# A nanobody against a bacterial antibiotic biosynthesis monooxygenase

The nanobody covers a patch of this monooxygenase where a helical stretch runs into a loop and then a strand. Alanines and glycines leave much of the backbone accessible, with a lysine and a few glutamines nearby.

Target sequence: MNPTDIHVIIRYRAQPGQAETALRELAALVTVVRREERDCTGIIIVQRDEDPCDFTLLETWTSREAYAGPHLQTPHIQAFKARAGGFMAGAPEITYWREGCRV

Starting nanobody: QVQLQESGGGLVQAGGSLRLSCAASGHPFSNYDMGWFRQAPGKEREFVGAINHDGSTISYADSVKDRFTISRDNAKNTVYLEMNNLKPEDTAVYYCAAIFAMPELELEEKNYNYWGQGTQVTVSS

This is the structural model for those sequences.
Amino acid sequence: MNPTDIHVIIRYRAQPGQAETALRELAALVTVVRREERDCTGIIIVQRDEDPCDFTLLETWTSREAYAGPHLQTPHIQAFKARAGGFMAGAPEITYWREGCRV
Amino acid sequence: QVQLQESGGGLVQAGGSLRLSCAASGHPFSNYDMGWFRQAPGKEREFVGAINHDGSTISYADSVKDRFTISRDNAKNTVYLEMNNLKPEDTAVYYCAAIFAMPELELEEKNYNYWGQGTQVTVSS
């Protein structure tokens, strides 16, 4: 992971009772992303300790354009969006970050 | 699965008005951004407009933006297309479509996952 990579933070909330389904779907999706999209340099999925319906994806990409353009148009992202309304409770929040410091 | 059914189409004189409705069921309606598309005979389906999940963001095609209004009523699981000052070139089958809500509205038909069967609007001169 390069210090000049962009960090993309994606926040989802699962519907009540759907946290396990949401994790399974997200894990399957990100496995495909890491296998097929070389511009993605890392993904960590975390769930809030006190509320497993709250998900944060901590992603690193070679550029914002790689994430926001080709990535979002891939068949696997489109397939995820087709299913997401069944287990997610609304639109994700997507934000872009630069590394400030690493120790 | 999301099911969508349009209604309210028909024959109208040029300069007239018509209100289309699209009823949704299956998934929570507030999870979806909604789009309206139309297809005239012999033409490709084209974007008319879209409205985000809570109605706070709306986008229109340039050809309709001063004549058409999109609204939604999440309590009734319904999105509307209010068409005013209709012209013969508005004659088309009108489709409602849904996609899982995202921070930016989707304008390209190929990316919408759920579609109604369409309703015919015919504008006579």

Every structure and every change in binding described here is computed, and none is measured. Residues are numbered sequentially along each chain, not by an antibody scheme. Each variant is made from, and compared with, the best design so far, called the reference. Swaps are always in the nanobody, and target residues are marked as such.

## CDR1 and CDR3 across the helix and loop

What does P28L+A101Y+P103L do? In CDR1, P28 grazes target Q15 and G85; in CDR3, A101 rests on target A91, and P103 on target P92 and I94. Computed binding goes down sharply, and no reliable bound arrangement emerges. Removing the prolines may loosen both loops.

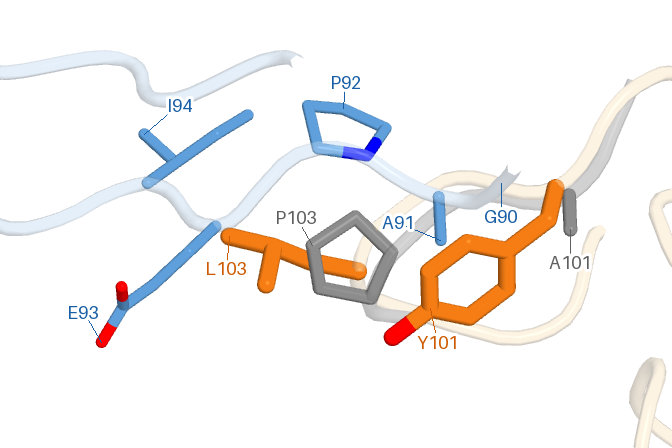
P103L and A101Y overlaid on the reference pose near target A91, P92 and I94, with old side chains gray, new ones orange and target residues blue. In every panel, a dashed line is a polar contact in that particular model; the text goes by what most predictions agree on, which may be fewer bonds.

How does I99E+F100H+A101V+N111Y fare? I99 touches target K81, A101 meets target A91, and N111 hydrogen-bonds to target Q73. F100 nestles among target Y12, K81, A84, G85, M88, G90 and P92. The variant is predicted to bind far worse, with its placement uncertain. Histidine may be too polar for that largely nonpolar hollow.

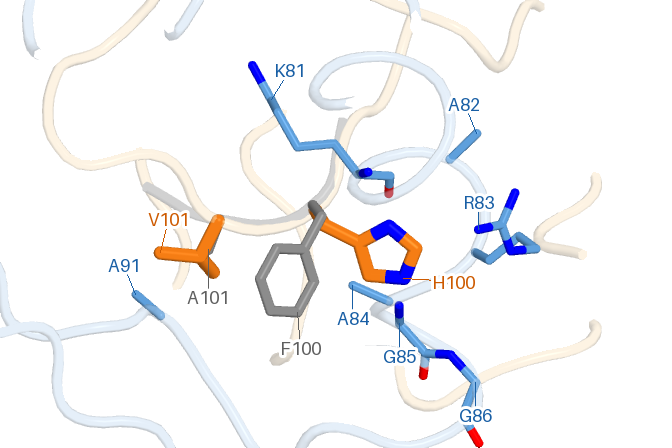
F100H and A101V overlaid on the reference pose near target K81, G85 and A91.

What about I99Y alone, where isoleucine lies against target K81? Predicted affinity decreases. Tyrosine still touches the lysine, and N111 gains a hydrogen bond to target Q78, but N31 loses its bonds to the backbone of target G85 and G90, and F100 leaves target Y12. The larger ring probably nudges the neighbouring contacts out of place.

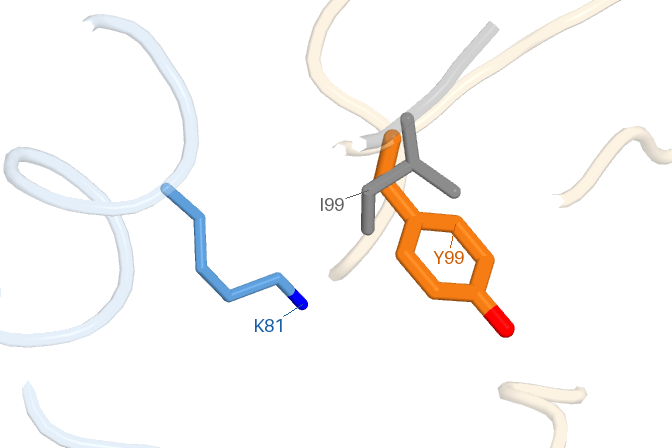
I99Y beside target K81.

Does Y32P+F100N+N111H help or hurt? Y32 leans on target G85, F100 fills the hollow, and N111 bonds to target Q73. It is expected to hurt greatly, and the model cannot settle on a complex. Losing the rings at 32 and 100 plausibly removes too much packing surface.

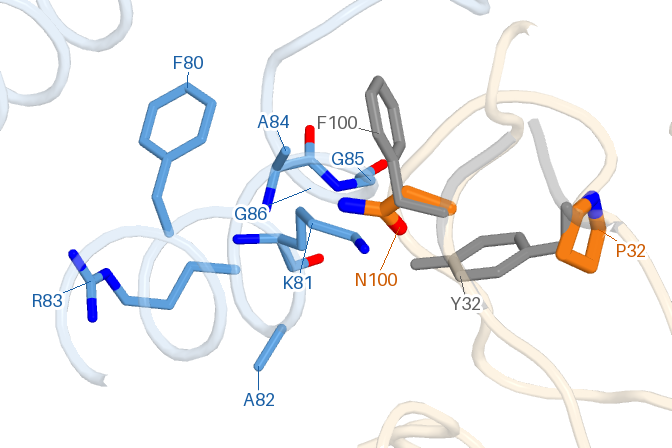
F100N and Y32P overlaid on the reference pose near target K81, A84 and G85.

What follows from H27L+I99W+M102V+P103L? H27 covers target G85 and G86, while I99, M102 and P103 span target K81, P92 and I94. The calculation strongly disfavors this set and yields no trustworthy contacts. Tryptophan may crowd position 99, as tyrosine seems to.

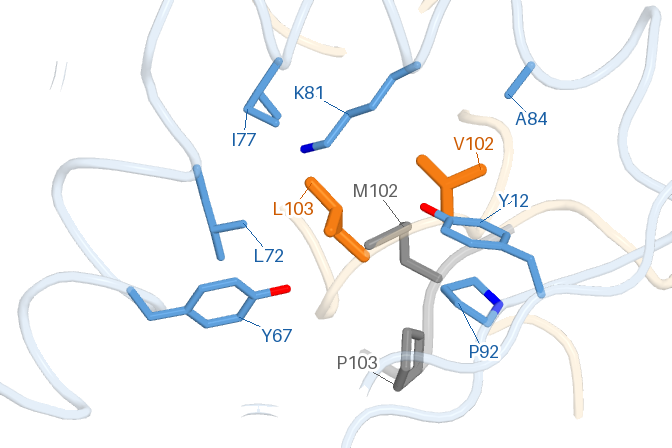
M102V and P103L with target L72, K81 and P92.

## CDR2 and the rim

Does H53W matter, given that this CDR2 histidine has no consistent contact with the target? Predicted affinity increases, and the variant becomes the reference. Tryptophan finds no steady partner either, so the contacts do not explain the gain.

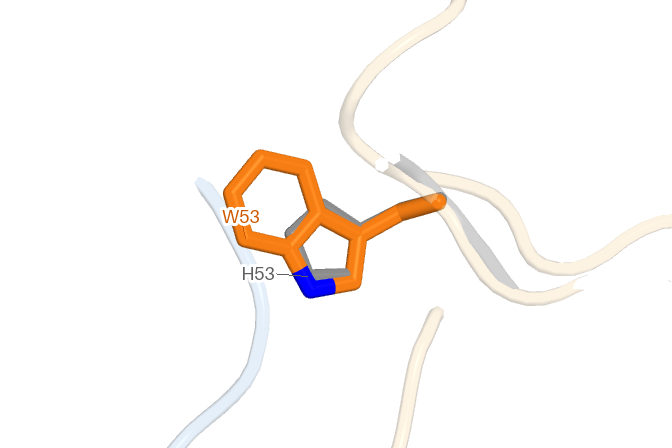
H53W, with no target residue close enough to be drawn.

## The target backbone and the hollow beside it

How does N31Y+Y32F+Y114I compare? N31 hydrogen-bonds to the backbone of target G85, M88 and G90, and Y114 to that of target A82; Y32 touches target G85. Computed binding falls steeply, leaving no dependable pose. A small amide can both donate and accept backbone hydrogen bonds, a role that tyrosine at 31 probably cannot fill in the same space.

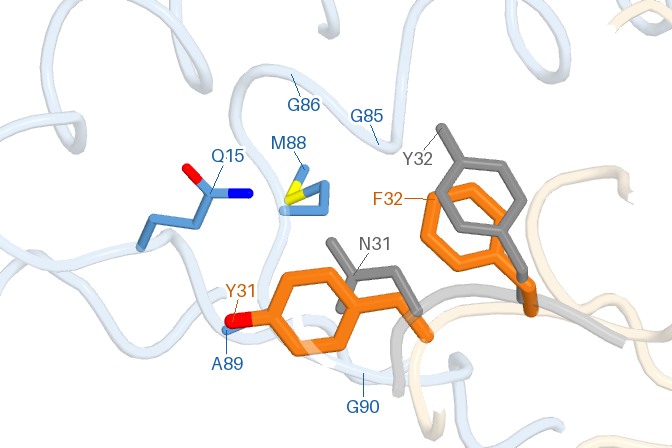
N31Y and Y32F with target G85, M88 and G90.

What happens with the acidic swaps I99E+A101D+N113E? The old residues touch target K81, A91 and A82, respectively. The variant is predicted to bind much worse and cannot be placed reliably. Despite the nearby lysine, stripping water from carboxylates to set them against alanines is likely costly.

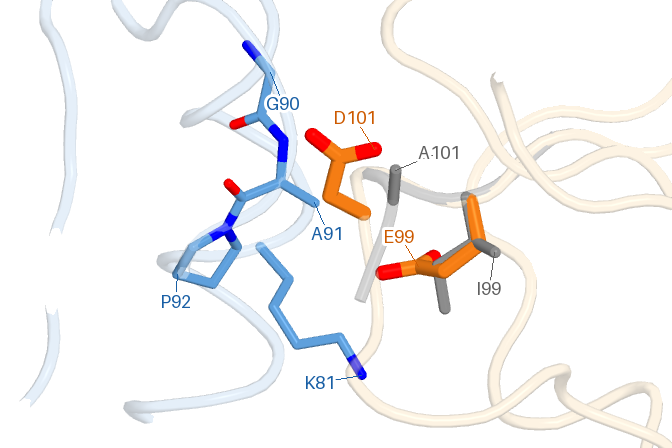
A101D and I99E overlaid on the reference pose near target K81 and A91.

Where does Y32S+F100H+M102I+Y114A lead? Y32 meets target G85, F100 occupies the hollow, M102 touches target P92, and Y114 bonds to target A82. Predicted affinity drops a long way, and the bound geometry is unclear. Shrinking three aromatic residues together probably thins the interface.

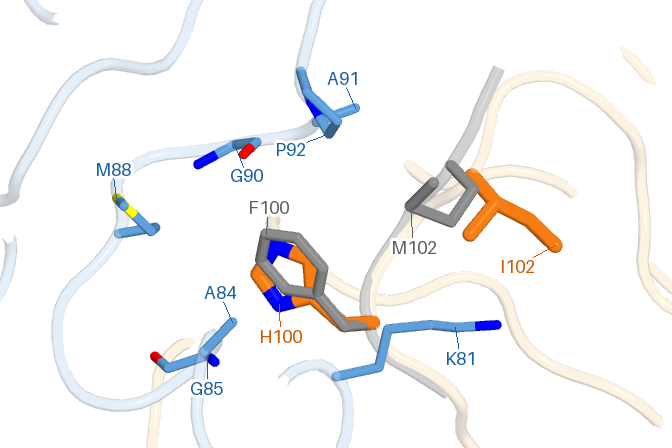
F100H and M102I overlaid on the reference pose near target K81, M88 and P92.

What is the effect of N31L+F100Y+M102L? N31 bonds to the target backbone, F100 sits in the hollow, and M102 rests on target P92. The combination is heavily disfavored by the calculation, with no convincing complex. Leucine's side chain cannot replace the hydrogen bonds of N31, a plausible cause that this variant does not isolate.

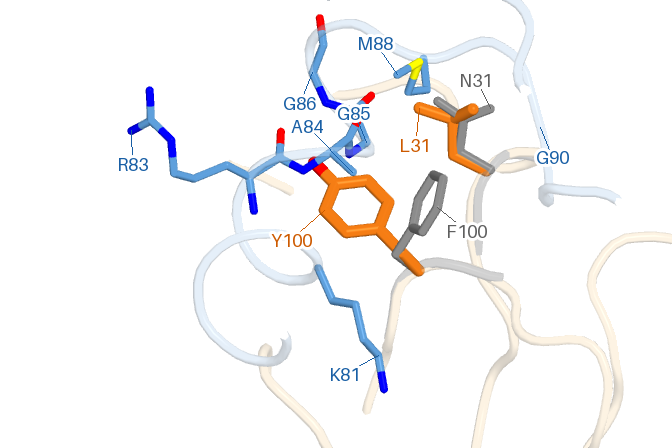
F100Y and N31L overlaid on the reference pose near target G85, M88 and G90.

And P28D+P103E+Y114P? P28 brushes target Q15 and G85, P103 lies on target I94, and Y114 bonds to target A82. These swaps are expected to hurt badly, and their contacts cannot be read with confidence. Relocating prolines may reshape the loops, and glutamate is an unlikely partner for isoleucine.

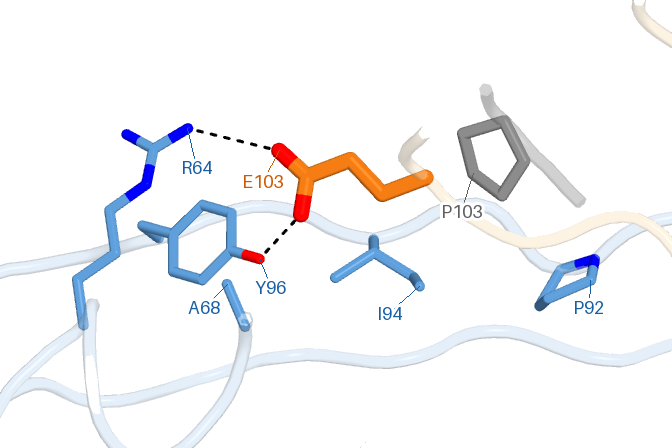
P103E with target P92, I94 and Y96.

Which way does A101M+N111Q+Y114W go? A101 touches target A91, N111 now only skims target Q73 and Q78, and Y114 bonds to target A82. Computed binding goes far down, without a well-defined pose. All three side chains grow, so crowding is possible.

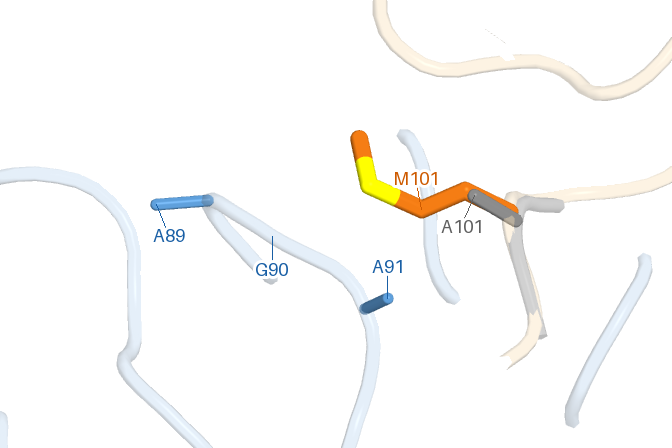
A101M with target A89, G90 and A91.

What comes of Y32W+F100L+P103D? The old residues contact target G85, the hollow and target I94, respectively. Predicted affinity decreases greatly, and the docking is uncertain. Leucine lacks the flat face of a ring, and aspartate brings charge to a nonpolar spot; either could contribute.

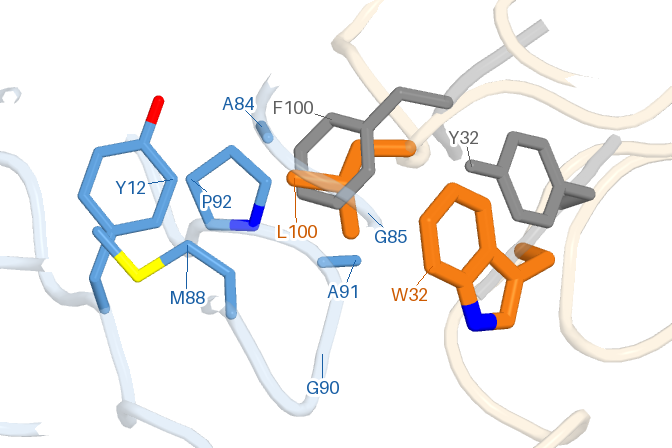
F100L and Y32W with target Y12, G85 and P92.

How about N31G+Y32E+A101M+N111T? N31 and Y32 meet the target around G85, A101 touches target A91, and N111 grazes target Q73 and Q78. The variant is predicted to bind far worse, with no credible arrangement. Glycine removes the bonding amide and may also make CDR1 floppier.

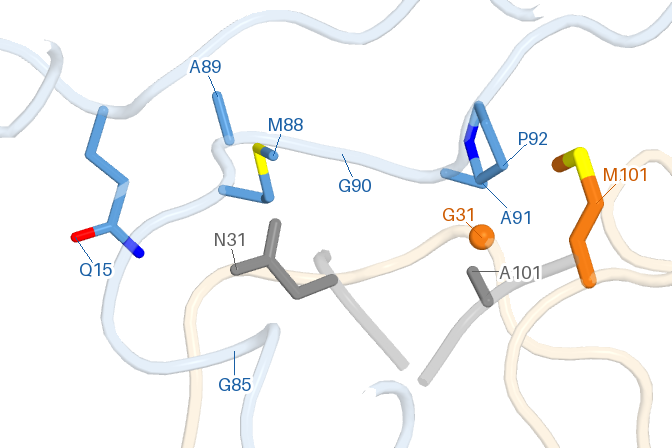
A101M and N31G with target G85, G90 and A91.

What does Y114W do by itself, replacing the tyrosine that bonds to the backbone of target A82? Computed binding goes down sharply. Tryptophan makes only glancing contact there, the hydrogen bond disappears, and Y32 comes off target G85. Tyrosine's shape and hydroxyl appear to matter, and this swap could suffice to explain the result for A101M+N111Q+Y114W.

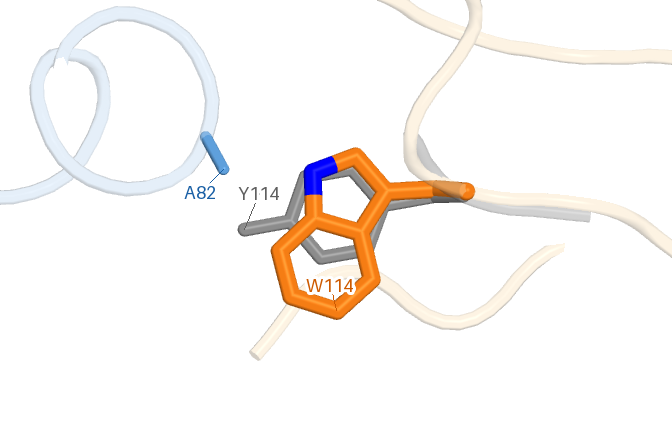
Y114W beside target A82.

How is N31D+Y32L+P103D received? N31 bonds to the target backbone, Y32 lies against target G85, and P103 against target I94. The calculation strongly disfavors it and leaves the pose unresolved. Aspartate resembles asparagine in shape but cannot donate hydrogen bonds to backbone carbonyls, which may be part of the cost.

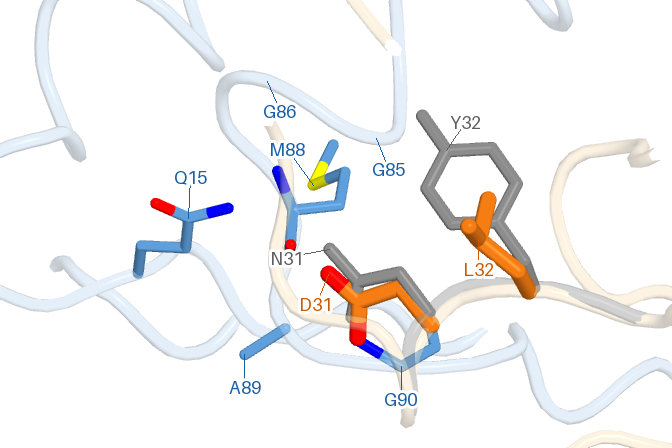
N31D and Y32L overlaid on the reference pose near target G85, M88 and G90.

## CDR3 around the target's lysine and glutamines

What does F100Y+M102F+N111R change? F100 fills the hollow, M102 touches target P92, and N111 lightly meets target Q73 and Q78. The variant is predicted to bind better and becomes the reference, with W53 retained.

Y100 keeps the old packing and adds a hydrogen bond to the backbone of target G90. F102 contacts target K81 as well as P92, R111 bonds to target Q73 and lies along target Q78, and the unchanged E106 forms a salt bridge with target K81. No single swap can take the credit, though the result suggests that F100Y was not the main problem in N31L+F100Y+M102L.

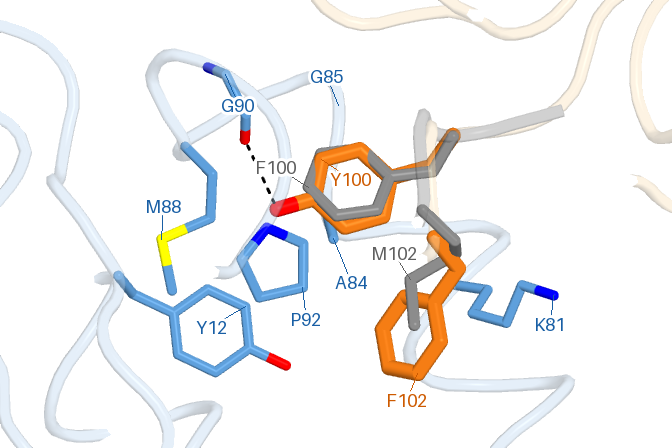
F100Y and M102F with target Y12, K81, G90 and P92.

How does Y32M+I99L+F102D turn out? Y32 touches target G85, I99 target K81, and F102 both target K81 and P92. It is expected to hurt severely, and no reliable complex is found. Aspartate could in principle pair with the lysine, but probably sacrifices the nonpolar contact with proline.

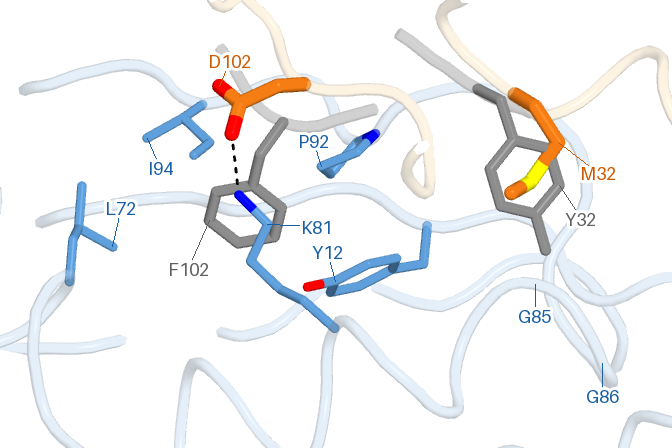
F102D and Y32M with target K81, G85 and P92.

What results from I99T+E104P+R111N+N113H? I99 touches target K81, E104 has no regular partner, R111 engages target Q73 and Q78, and N113 rests on target A82. Computed binding goes up, making this the reference.

H113 hydrogen-bonds to the backbone and side chain of target Q78 and lies against target K81 and A82. The restored N111 bonds to target Q73 and Q78, while T99 and P104 only brush target K81 and L72, respectively. Elsewhere, W53 reaches target A91, and F102 adds target L72 and I94. The new bonds and a stiffer loop may both contribute, but their effects cannot be separated.

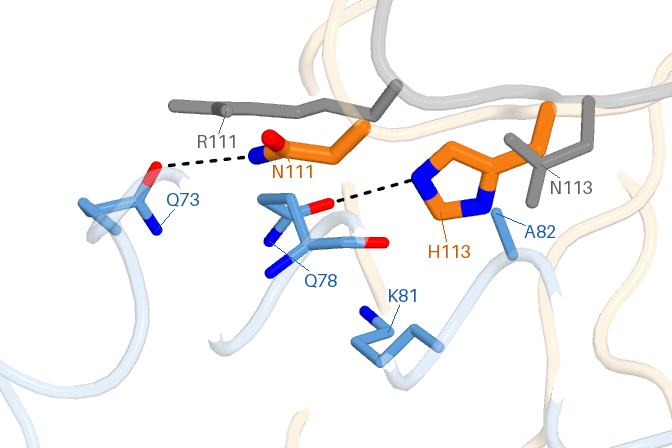
R111N and N113H with target Q73, Q78, K81 and A82.

## The whole interface

The best design overall carries H53W+I99T+F100Y+M102F+E104P+N113H. It is predicted to bind far better than the start, and its interface is modelled with confidence.

Final nanobody: QVQLQESGGGLVQAGGSLRLSCAASGHPFSNYDMGWFRQAPGKEREFVGAINWDGSTISYADSVKDRFTISRDNAKNTVYLEMNNLKPEDTAVYYCAATYAFPPLELEEKNYHYWGQGTQVTVSS

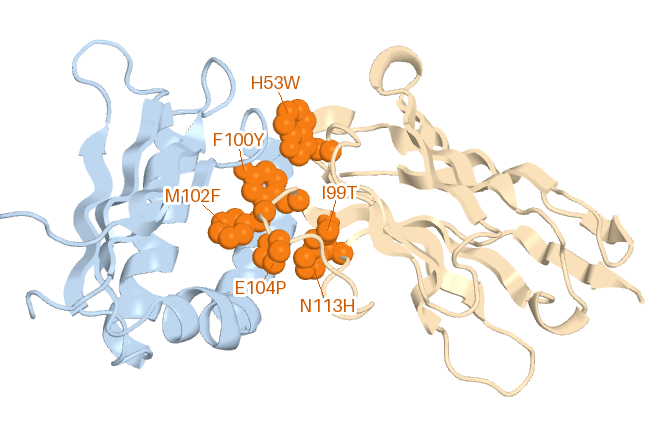
The final complex, with the target pale blue, the nanobody pale orange and side chains that differ from the start as orange spheres.

The predictions favor a binder that combines aromatic packing with hydrogen bonds to the target's exposed backbone. At the centre, they favor tyrosine or phenylalanine at 100 in the hollow, flanked by asparagine at 31 for the backbone of target G85, M88 and G90, and tyrosine at 114 for that of target A82. H27 and Y32 cover target G85, and nonpolar F102 and P103 cover target P92 and I94. Along the helical side, the favored design offers polar partners: E106 for target K81, and N111 and H113 for the target glutamines. Tryptophan is favored at 53, for unclear reasons.

The predictions argue most directly against tyrosine at 99 and tryptophan at 114, each tested alone. With less certainty, because the swaps come in groups, they also disfavor replacing N31 or Y32, shrinking the ring at 100, enlarging A101, and placing acidic side chains at 101 to 103 against the target's nonpolar loop and strand.